Scientist: A tyrosine in one of the target's loops stands out at this site, near a pair of phenylalanines on an acidic helix. The target is an archease domain-containing protein from Planctomycetota, and the design is a 90-residue minibinder.

Target sequence: MYELFEHTADLGLRVRAADLDTLFAEAAACLFAAVVEDIGTVEPRTQVTVELAGTDREFLLFDWLRDLLLKSDEDHMVFGRFEVRVRDDGLTGTAWGEPFDPARHMLAHEVKAITYHELKVVRDGDGWLAEVIVDI

Starting design: SERKVRHMRMKAKGELFRLFRGFKKYKETGSEEILEFLRKELRELYEEVAEFFREEFGEEVDYEEITEKLKPLLDGKDREVFREFLEVVQ

The predicted pose of the binder on its target:
């Protein structure tokens, strides 16, 4: 007996920054650098905002990236600039981008989900390290 | 439509991983508050999937059918986590 079943390929995101605000912004940039070959081709024409509640940094990172991925897919948007304020009780984030344009944007990976695998937000010397696996 | 199905799969798969993230925390802490949260979120996911099938295909699907539709989104390791999760939260 044999069967074929769906198997996901994985890609790791890893970011380092001096503070959490920069860390979360860079994590979003890292995600969209996996989606678009050259994130610099994304013009900051439209903004979206994300407001999340919670005290667990790893849960906030997961939810931040997932919310952006869903917004991107729902509205056919790609994002290339990010700002985040991480608070003790949540975060406020802003992403800027534009509708996907196949004449200007080269797709790299189809990111299908943010996973809980290798999810971490930890101190790294005087700064911070974040890691997470995404499903492609 | 194909696009709506693909988007719903993305939402559902991501929500499953979000639940598994919380389940890992539940196993580490034994927190009944986390367990109740996971039960609520699982119900909401299943209700969202049920509504999707009703709207897009005119089909009524029960929770057992929804579980079978969600399993293919996961690889074998995460399918085992899903099985364990359902045994604990249902």
């Amino acid at each position: 007996m044999y069967e074929l079943f769906e198997h996901t390929a994985d890609l790791g995101l890893r970011v380092r920054a001096a503070d959490l605000d920069t860390l979360f912004a860079e994590a979003a940039a890292c995600l969209f650098a996996a989606v678009v070959e050259d994130i610099g081709t994304v013009e900051p024409r439209t903004q979206v905002t994300v407001e999340l509640a919670g005290t667990d940094r790893e849960f906030l990172l997961f939810d931040w990236l997932r919310d952006l991925l869903l917004k991107s897919d729902e509205d056919h948007m790609v994002f290339g600039r990010f700002e985040v304020r991480v608070r003790d009780d949540g975060l406020t984030g802003t992403a800027w981008g534009e509708p996907f344009d196949p004449a200007r944007h080269m797709l790299a990976h189809e990111v299908k989900a943010i996973t809980y695998h290798e999810l971490k937000v930890v101190r790294d010397g005087d700064g911070w390290l974040a890691e997470v696996i995404v499903d492609i | 439509s194909e696009r709506k199905v693909r988007h719903m799969r993305m939402k559902a798969k991501g929500e499953l991983f979000r639940l598994f993230r919380g389940f890992k925390k539940y196993k580490e802490t034994g927190s009944e508050e986390i367990l109740e949260f996971l039960r609520k979120e699982l119900r909401e996911l299943y209700e969202e999937v049920a509504e999707f099938f009703r709207e897009e295909f005119g089909e009524e699907v029960d929770y057992e059918e929804i579980t079978e539709k969600l399993k293919p989104l996961l690889d074998g390791k995460d399918r085992e986590v899903f099985r364990e999760f359902l045994e604990v939260v249902q």

How do they fit together?

Colleague: All structures and binding outcomes here are computed, not measured. That tyrosine is the target's Tyr116, and the binder's Phe17, Phe20 and Arg21 gather around it. They belong to helix 1, which runs from the target's Asp73 and Leu70 past Phe62 and Phe59. From helix 4, the binder's Asp78 hydrogen-bonds to the target's Tyr116 and His117.

Scientist: What does E15A do to the starting design?

Colleague: Predicted affinity is far lower. Glu15, on binder helix 1, forms a salt bridge with the target's Arg66, which alanine cannot do. But the variant has no reliable pose, so the contacts cannot establish that as the cause.

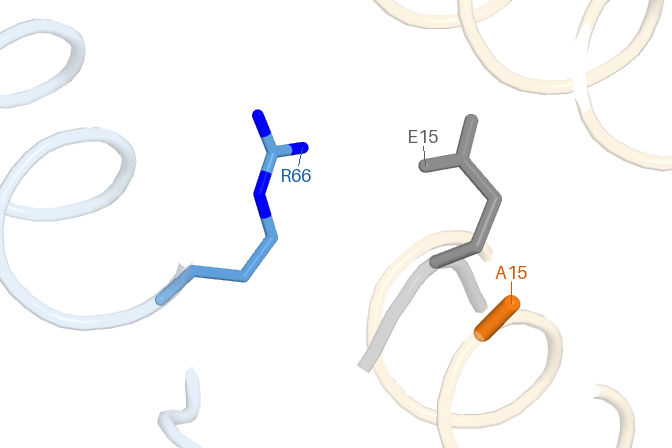
E15A beside target Arg66, with the old side chain gray, the new one orange and target residues blue. Each close-up shows one of several predicted models, with close polar atoms joined by dashes; the description keeps to bonds found in a majority of the models.

Scientist: And G22P+K25M, also in helix 1?

Colleague: That is a much poorer predicted binder, with no dependable placement on the target. The binder's Gly22 only grazes target Phe59, while Lys25 pairs with target Asp56. Proline may distort the helix and methionine gives up the charge, but their effects cannot be separated.

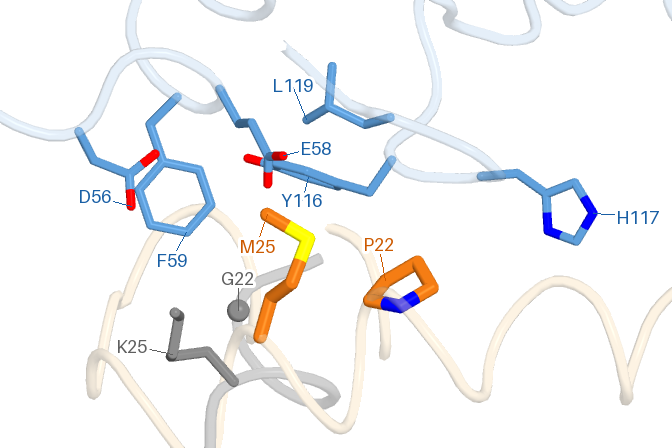
G22P+K25M with target Asp56, Glu58, Phe59 and Tyr116.

Scientist: How does G14D+R21K fare?

Colleague: Predicted affinity decreases sharply, and the pose is uncertain. The binder's Gly14 lies close over target Phe62, Arg66, Ala113 and Ile114, where a carboxylate might be awkward to bury. Binder Arg21 packs against target Phe59, Phe62, Tyr116 and Leu119, bonding to the Phe59 backbone and to Asp63. Lysine keeps its charge but not its flat, hydrogen-bonding tip. Either replacement could be responsible.

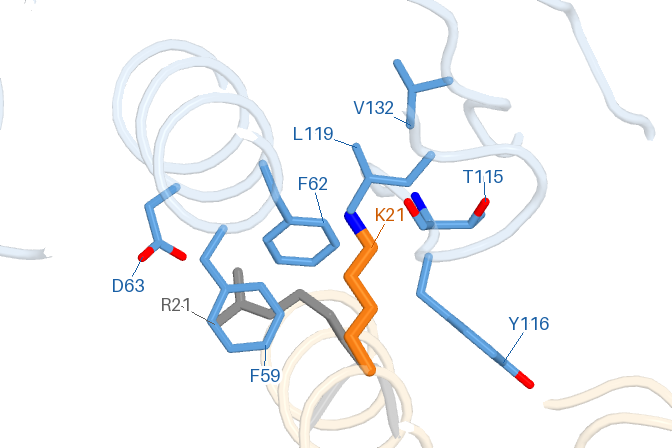
R21K laid onto the earlier design's pose, with target Phe59, Phe62, Asp63 and Tyr116.

Scientist: What about F17Y?

Colleague: Predicted affinity is about the same, so the starting design stays. Either ring at binder position 17 rests against target Phe62, Ala113, Thr115 and Tyr116, suggesting that the added hydroxyl is simply accommodated. Binder Arg21 also picks up a salt bridge to target Asp56.

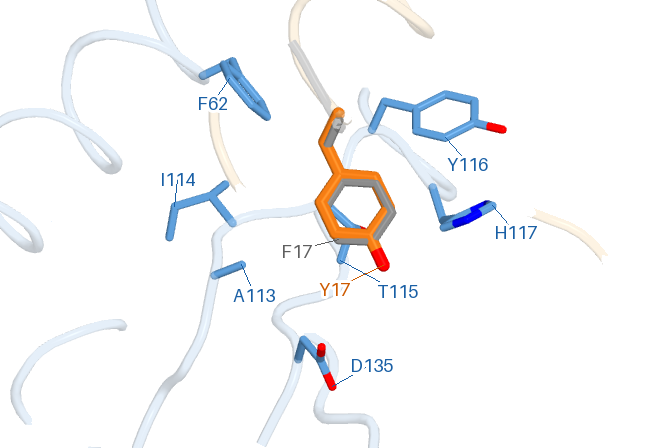
F17Y among target Phe62, Ala113, Thr115 and Tyr116.

Scientist: What happens with D78R, over in helix 4?

Colleague: The variant is a far poorer predicted binder. The binder's Asp78 hydrogen-bonds to target Tyr116 and His117, whereas arginine merely brushes Tyr116. A short hydrogen-bond acceptor seems to suit this loop in a way that a long, positive donor does not.

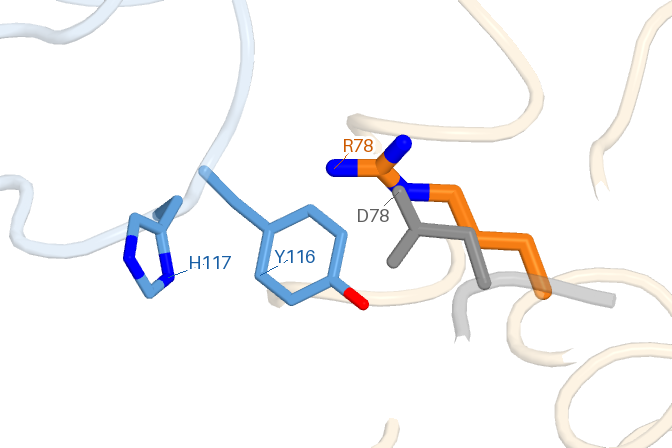
D78R next to target Tyr116 and His117.

Scientist: And F37M in helix 2?

Colleague: Predicted affinity increases, and this becomes the running best. Neither phenylalanine nor methionine at binder position 37 touches the target consistently here, so the contacts don't explain it. A flexible side chain might let the binder's helices settle differently, but that is conjecture.

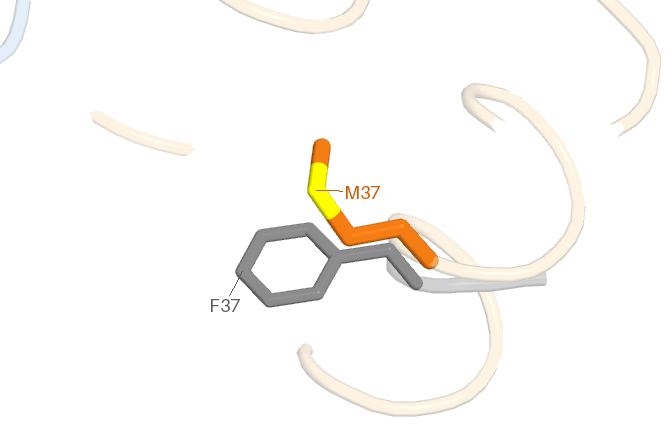
F37M, with no target residue close enough to be drawn.

Scientist: With Met37 in place, what does E15A+F17Y do?

Colleague: It is a better predicted binder, and both replacements are carried forward. The binder's Ala15 gives up the salt bridge and hardly reaches target Arg66, while Tyr17 keeps the ring's packing on target Phe62, Ala113, Thr115 and Tyr116. Neither helps alone in the starting design, and these contacts don't explain the gain. The Arg66 bridge is evidently dispensable here, so a replacement's effect can depend on the rest of the binder.

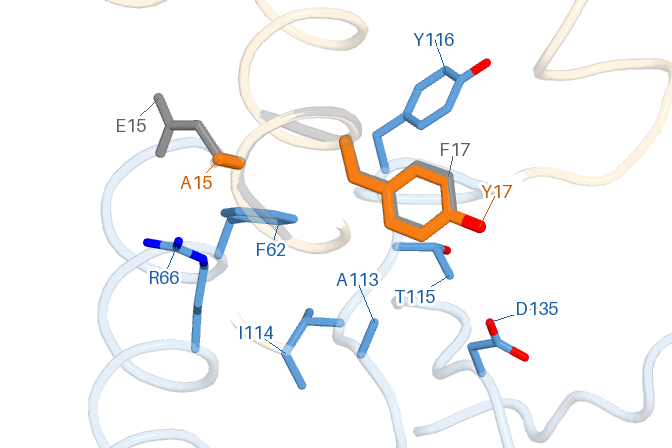
E15A+F17Y with target Phe62, Arg66, Ala113 and Tyr116.

Scientist: How does R21L compare with that?

Colleague: Predicted affinity is higher, making this the running best. Going in, the binder's Arg21 bridges to target Asp56 and Glu58 while lying on Phe59, Tyr116 and Leu119. Leucine keeps that packing and adds target Phe62. Meanwhile binder Lys25 gains a salt bridge to target Glu58 and packs on Asp56 and Phe59. A compact, uncharged side chain probably suits this oily patch, leaving the acidic rim to the lysine.

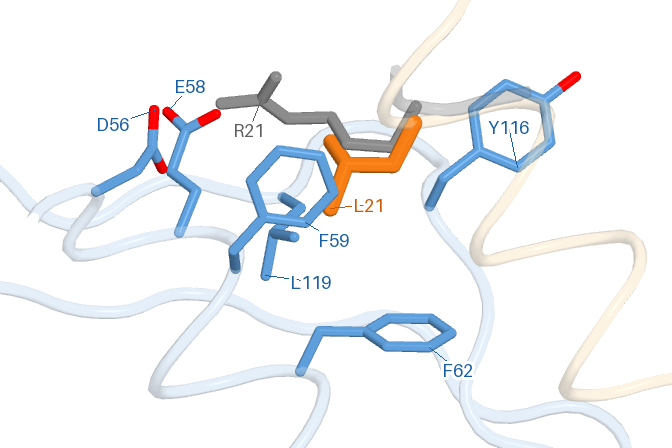
R21L among target Phe59, Phe62, Tyr116 and Leu119.

Scientist: What does G14T do on that background?

Colleague: Predicted affinity barely moves, and the binder keeps Gly14. Threonine packs on target Phe62, Arg66 and Ile114 and hydrogen-bonds to the Ile114 backbone. However, binder Arg3 loses target His76, binder Lys11 loses its backbone hydrogen bond with target Arg66, and binder Arg18 sits near that same positive residue. The gains and losses may cancel.

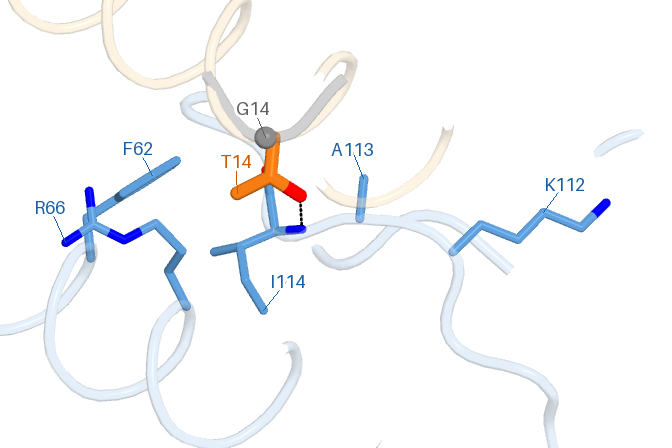
G14T with target Phe62, Arg66 and Ile114.

Scientist: And R18M+D78K?

Colleague: Predicted affinity is much lower. Methionine at binder position 18 retains the packing on target Phe59, Phe62 and Asp63, but not the salt bridge to Asp63. Binder Lys78 loses the hydrogen bonds to target Tyr116 and His117. That echoes D78R and may be enough, though the cost of R18M alone is unknown.

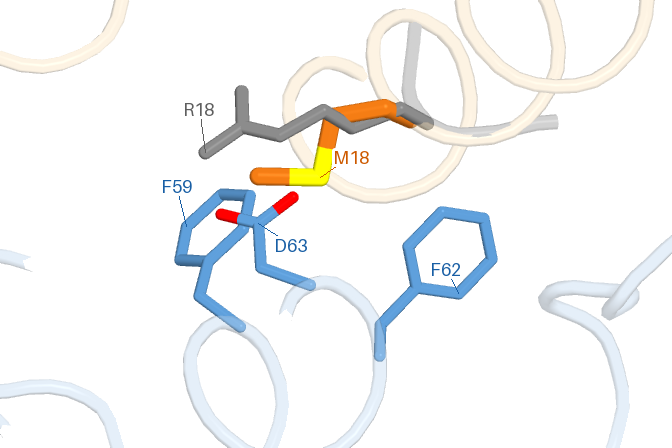
R18M beside target Phe59, Phe62 and Asp63.

Scientist: What comes of L21H?

Colleague: It is a comparable predicted binder, so Leu21 stays. The binder's histidine still packs on target Phe59, Tyr116 and Leu119, trading contact with Phe62 for packing and a hydrogen bond with Glu58. A polar ring can apparently serve where the hydrophobic patch meets its acidic edge.

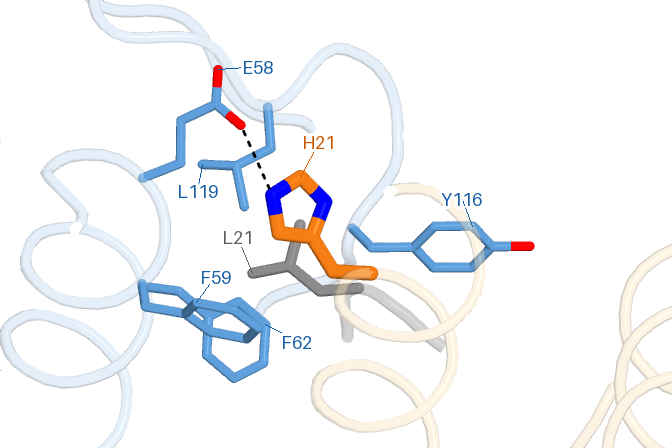
L21H with target Glu58, Phe59, Phe62, Tyr116 and Leu119.

Scientist: How about R6N+H7Y, near the start of helix 1?

Colleague: Predicted affinity is essentially unchanged, and neither is kept. The binder's Asn6 gives up arginine's salt bridge to target Asp73. Binder Tyr7 covers target Leu70, Asp73 and Glu74 as histidine does, with its hydrogen bond shifted from Asp73 to Glu74. This end looks adaptable, although one replacement could be offsetting the other.

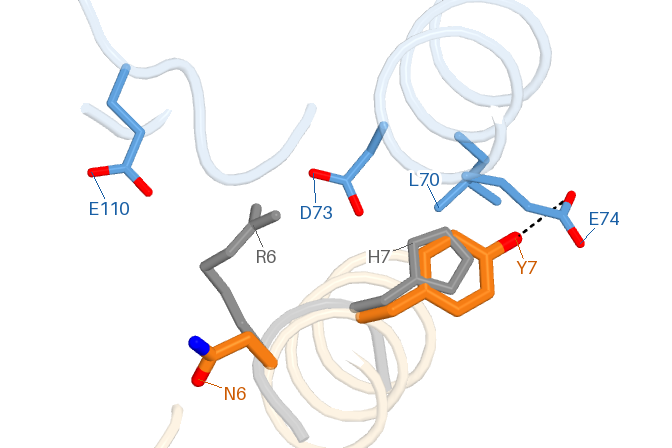
R6N+H7Y near target Leu70, Asp73 and Glu74.

Scientist: What does G14S do?

Colleague: Predicted affinity holds level, so glycine remains. The binder's Ser14 packs on target Arg66. As with threonine, binder Lys11 loses its backbone hydrogen bond to that arginine, and binder Arg18 comes close to its like charge. A small side chain seems to fit without net benefit.

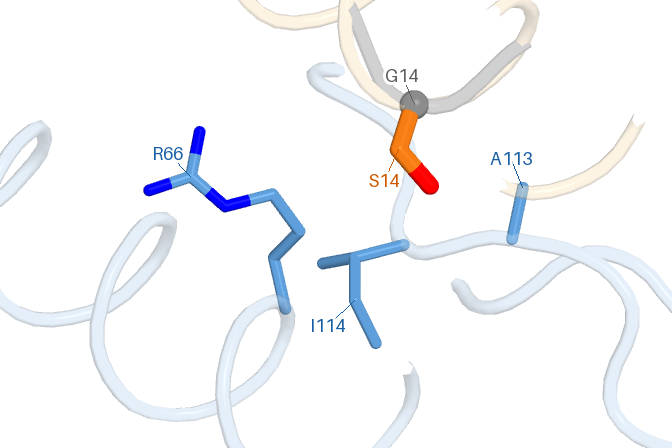
G14S with target Arg66, Ala113 and Ile114.

Scientist: And R3H?

Colleague: The result is an equivalent predicted binder and is not adopted. The binder's Arg3 hydrogen-bonds to target His76 and the backbone of Asp73 and Glu74. Histidine keeps only the Asp73 backbone bond, while packing on Asp73 and His76. Arginine's fuller network appears to be optional.

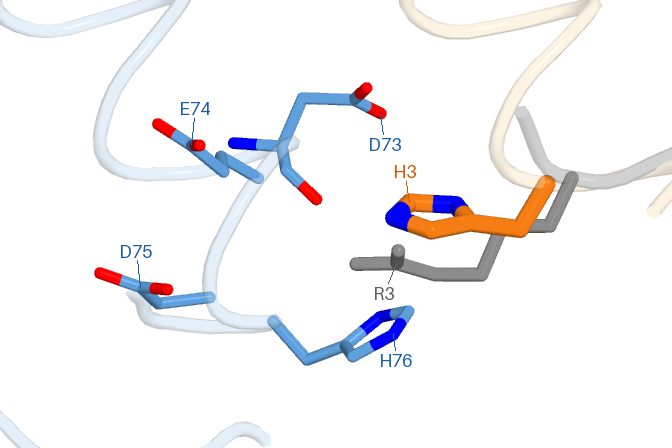
R3H beside target Asp73, Glu74 and His76.

Scientist: How does L21I compare?

Colleague: Predicted affinity is similar, and leucine stays. The binder's isoleucine meets the same target residues, Phe59, Phe62, Tyr116 and Leu119, while binder Tyr17 gains a hydrogen bond to target Asp135. Covering this patch seems to matter more than how the side chain branches.

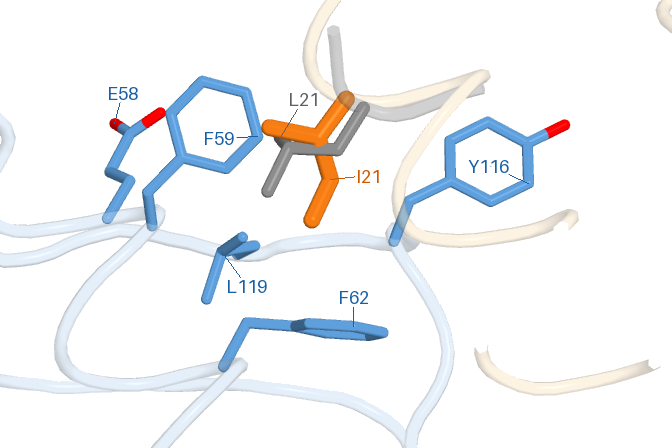
L21I among target Phe59, Phe62, Tyr116 and Leu119.

Scientist: What about G14K+D78W?

Colleague: Predicted affinity decreases steeply. The binder's Lys14 reaches target Leu69, Leu70 and Ala113, forms a salt bridge with Asp73 and hydrogen-bonds to the Lys112 backbone, but binder Arg3 loses its hold on target Asp73, Glu74 and His76. Binder Trp78 packs on target Thr115 and Tyr116 without aspartate's hydrogen bonds. Losing Asp78 is again a plausible cause, though the lysine may contribute.

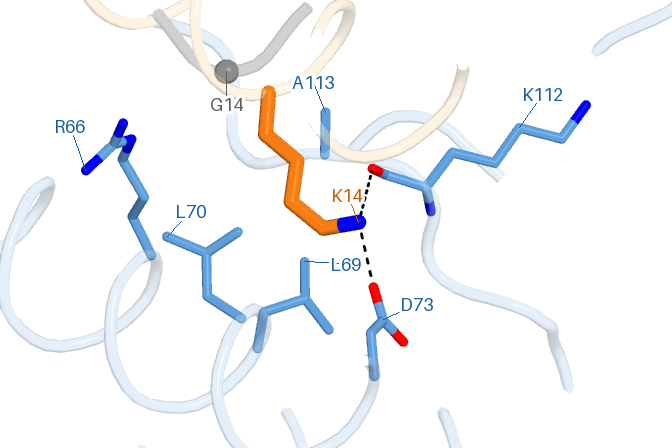
G14K with target Leu69, Leu70, Asp73, Lys112 and Ala113.

Scientist: And K13M?

Colleague: There is no real change in predicted affinity, so the binder keeps Lys13. Lysine packs on target Ala113 and pairs with Asp135. Methionine loses the charge but lies against target Lys112, Ala113 and Asp135, and that broader packing may compensate.

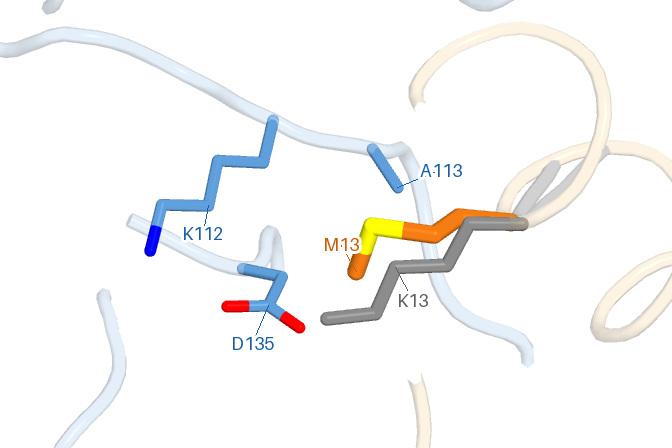
K13M against target Lys112, Ala113 and Asp135.

Scientist: What does V81I do in helix 4?

Colleague: Predicted affinity stays about where it is, and valine is retained. Both side chains at binder position 81 only skim target Tyr116, so the extra carbon probably finds little to engage.

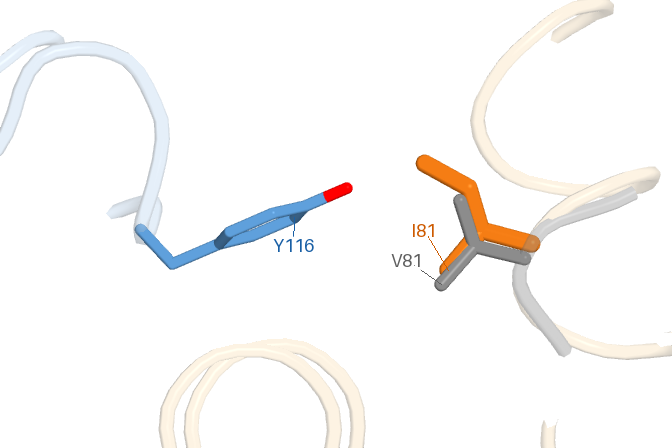
V81I near target Tyr116.

Scientist: Which design comes out best overall?

Colleague: The one carrying E15A+F17Y+R21L+F37M. It is a far better predicted binder than the start, with a confidently modelled interface in which its Met37 now packs on target Phe59.

Its sequence is: SERKVRHMRMKAKGALYRLFLGFKKYKETGSEEILEMLRKELRELYEEVAEFFREEFGEEVDYEEITEKLKPLLDGKDREVFREFLEVVQ

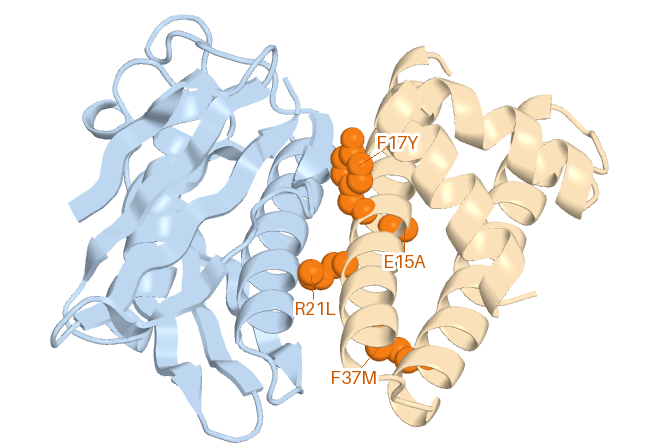
The whole final complex, with the target pale blue, the binder pale orange and side chains that differ from the start as orange spheres.

Scientist: So what does this target want from a binder?

Colleague: The predictions favor a helix that covers the target's Phe59, Phe62, Tyr116 and Leu119. That means an aromatic ring at binder position 17 and leucine, isoleucine or histidine at 21, with methionine at 37 nearby. They also favor Asp78 on the binder, hydrogen-bonding to target Tyr116 and His117. Every variant that replaces it is a much poorer predicted binder, although only D78R isolates the effect.

Binder Arg18 and Lys25 complement target Asp63, Asp56 and Glu58, and are sensible to keep, though neither is varied alone. Binder positions 3, 6, 7 and 13 appear more forgiving, and Ala15 is favored only in the context of Tyr17 and Met37. At binder position 14, the predictions accept glycine, serine or threonine. They argue against a positive or bulky residue at 78 and, less firmly because those replacements come in pairs, against a charge at 14 or a proline within helix 1.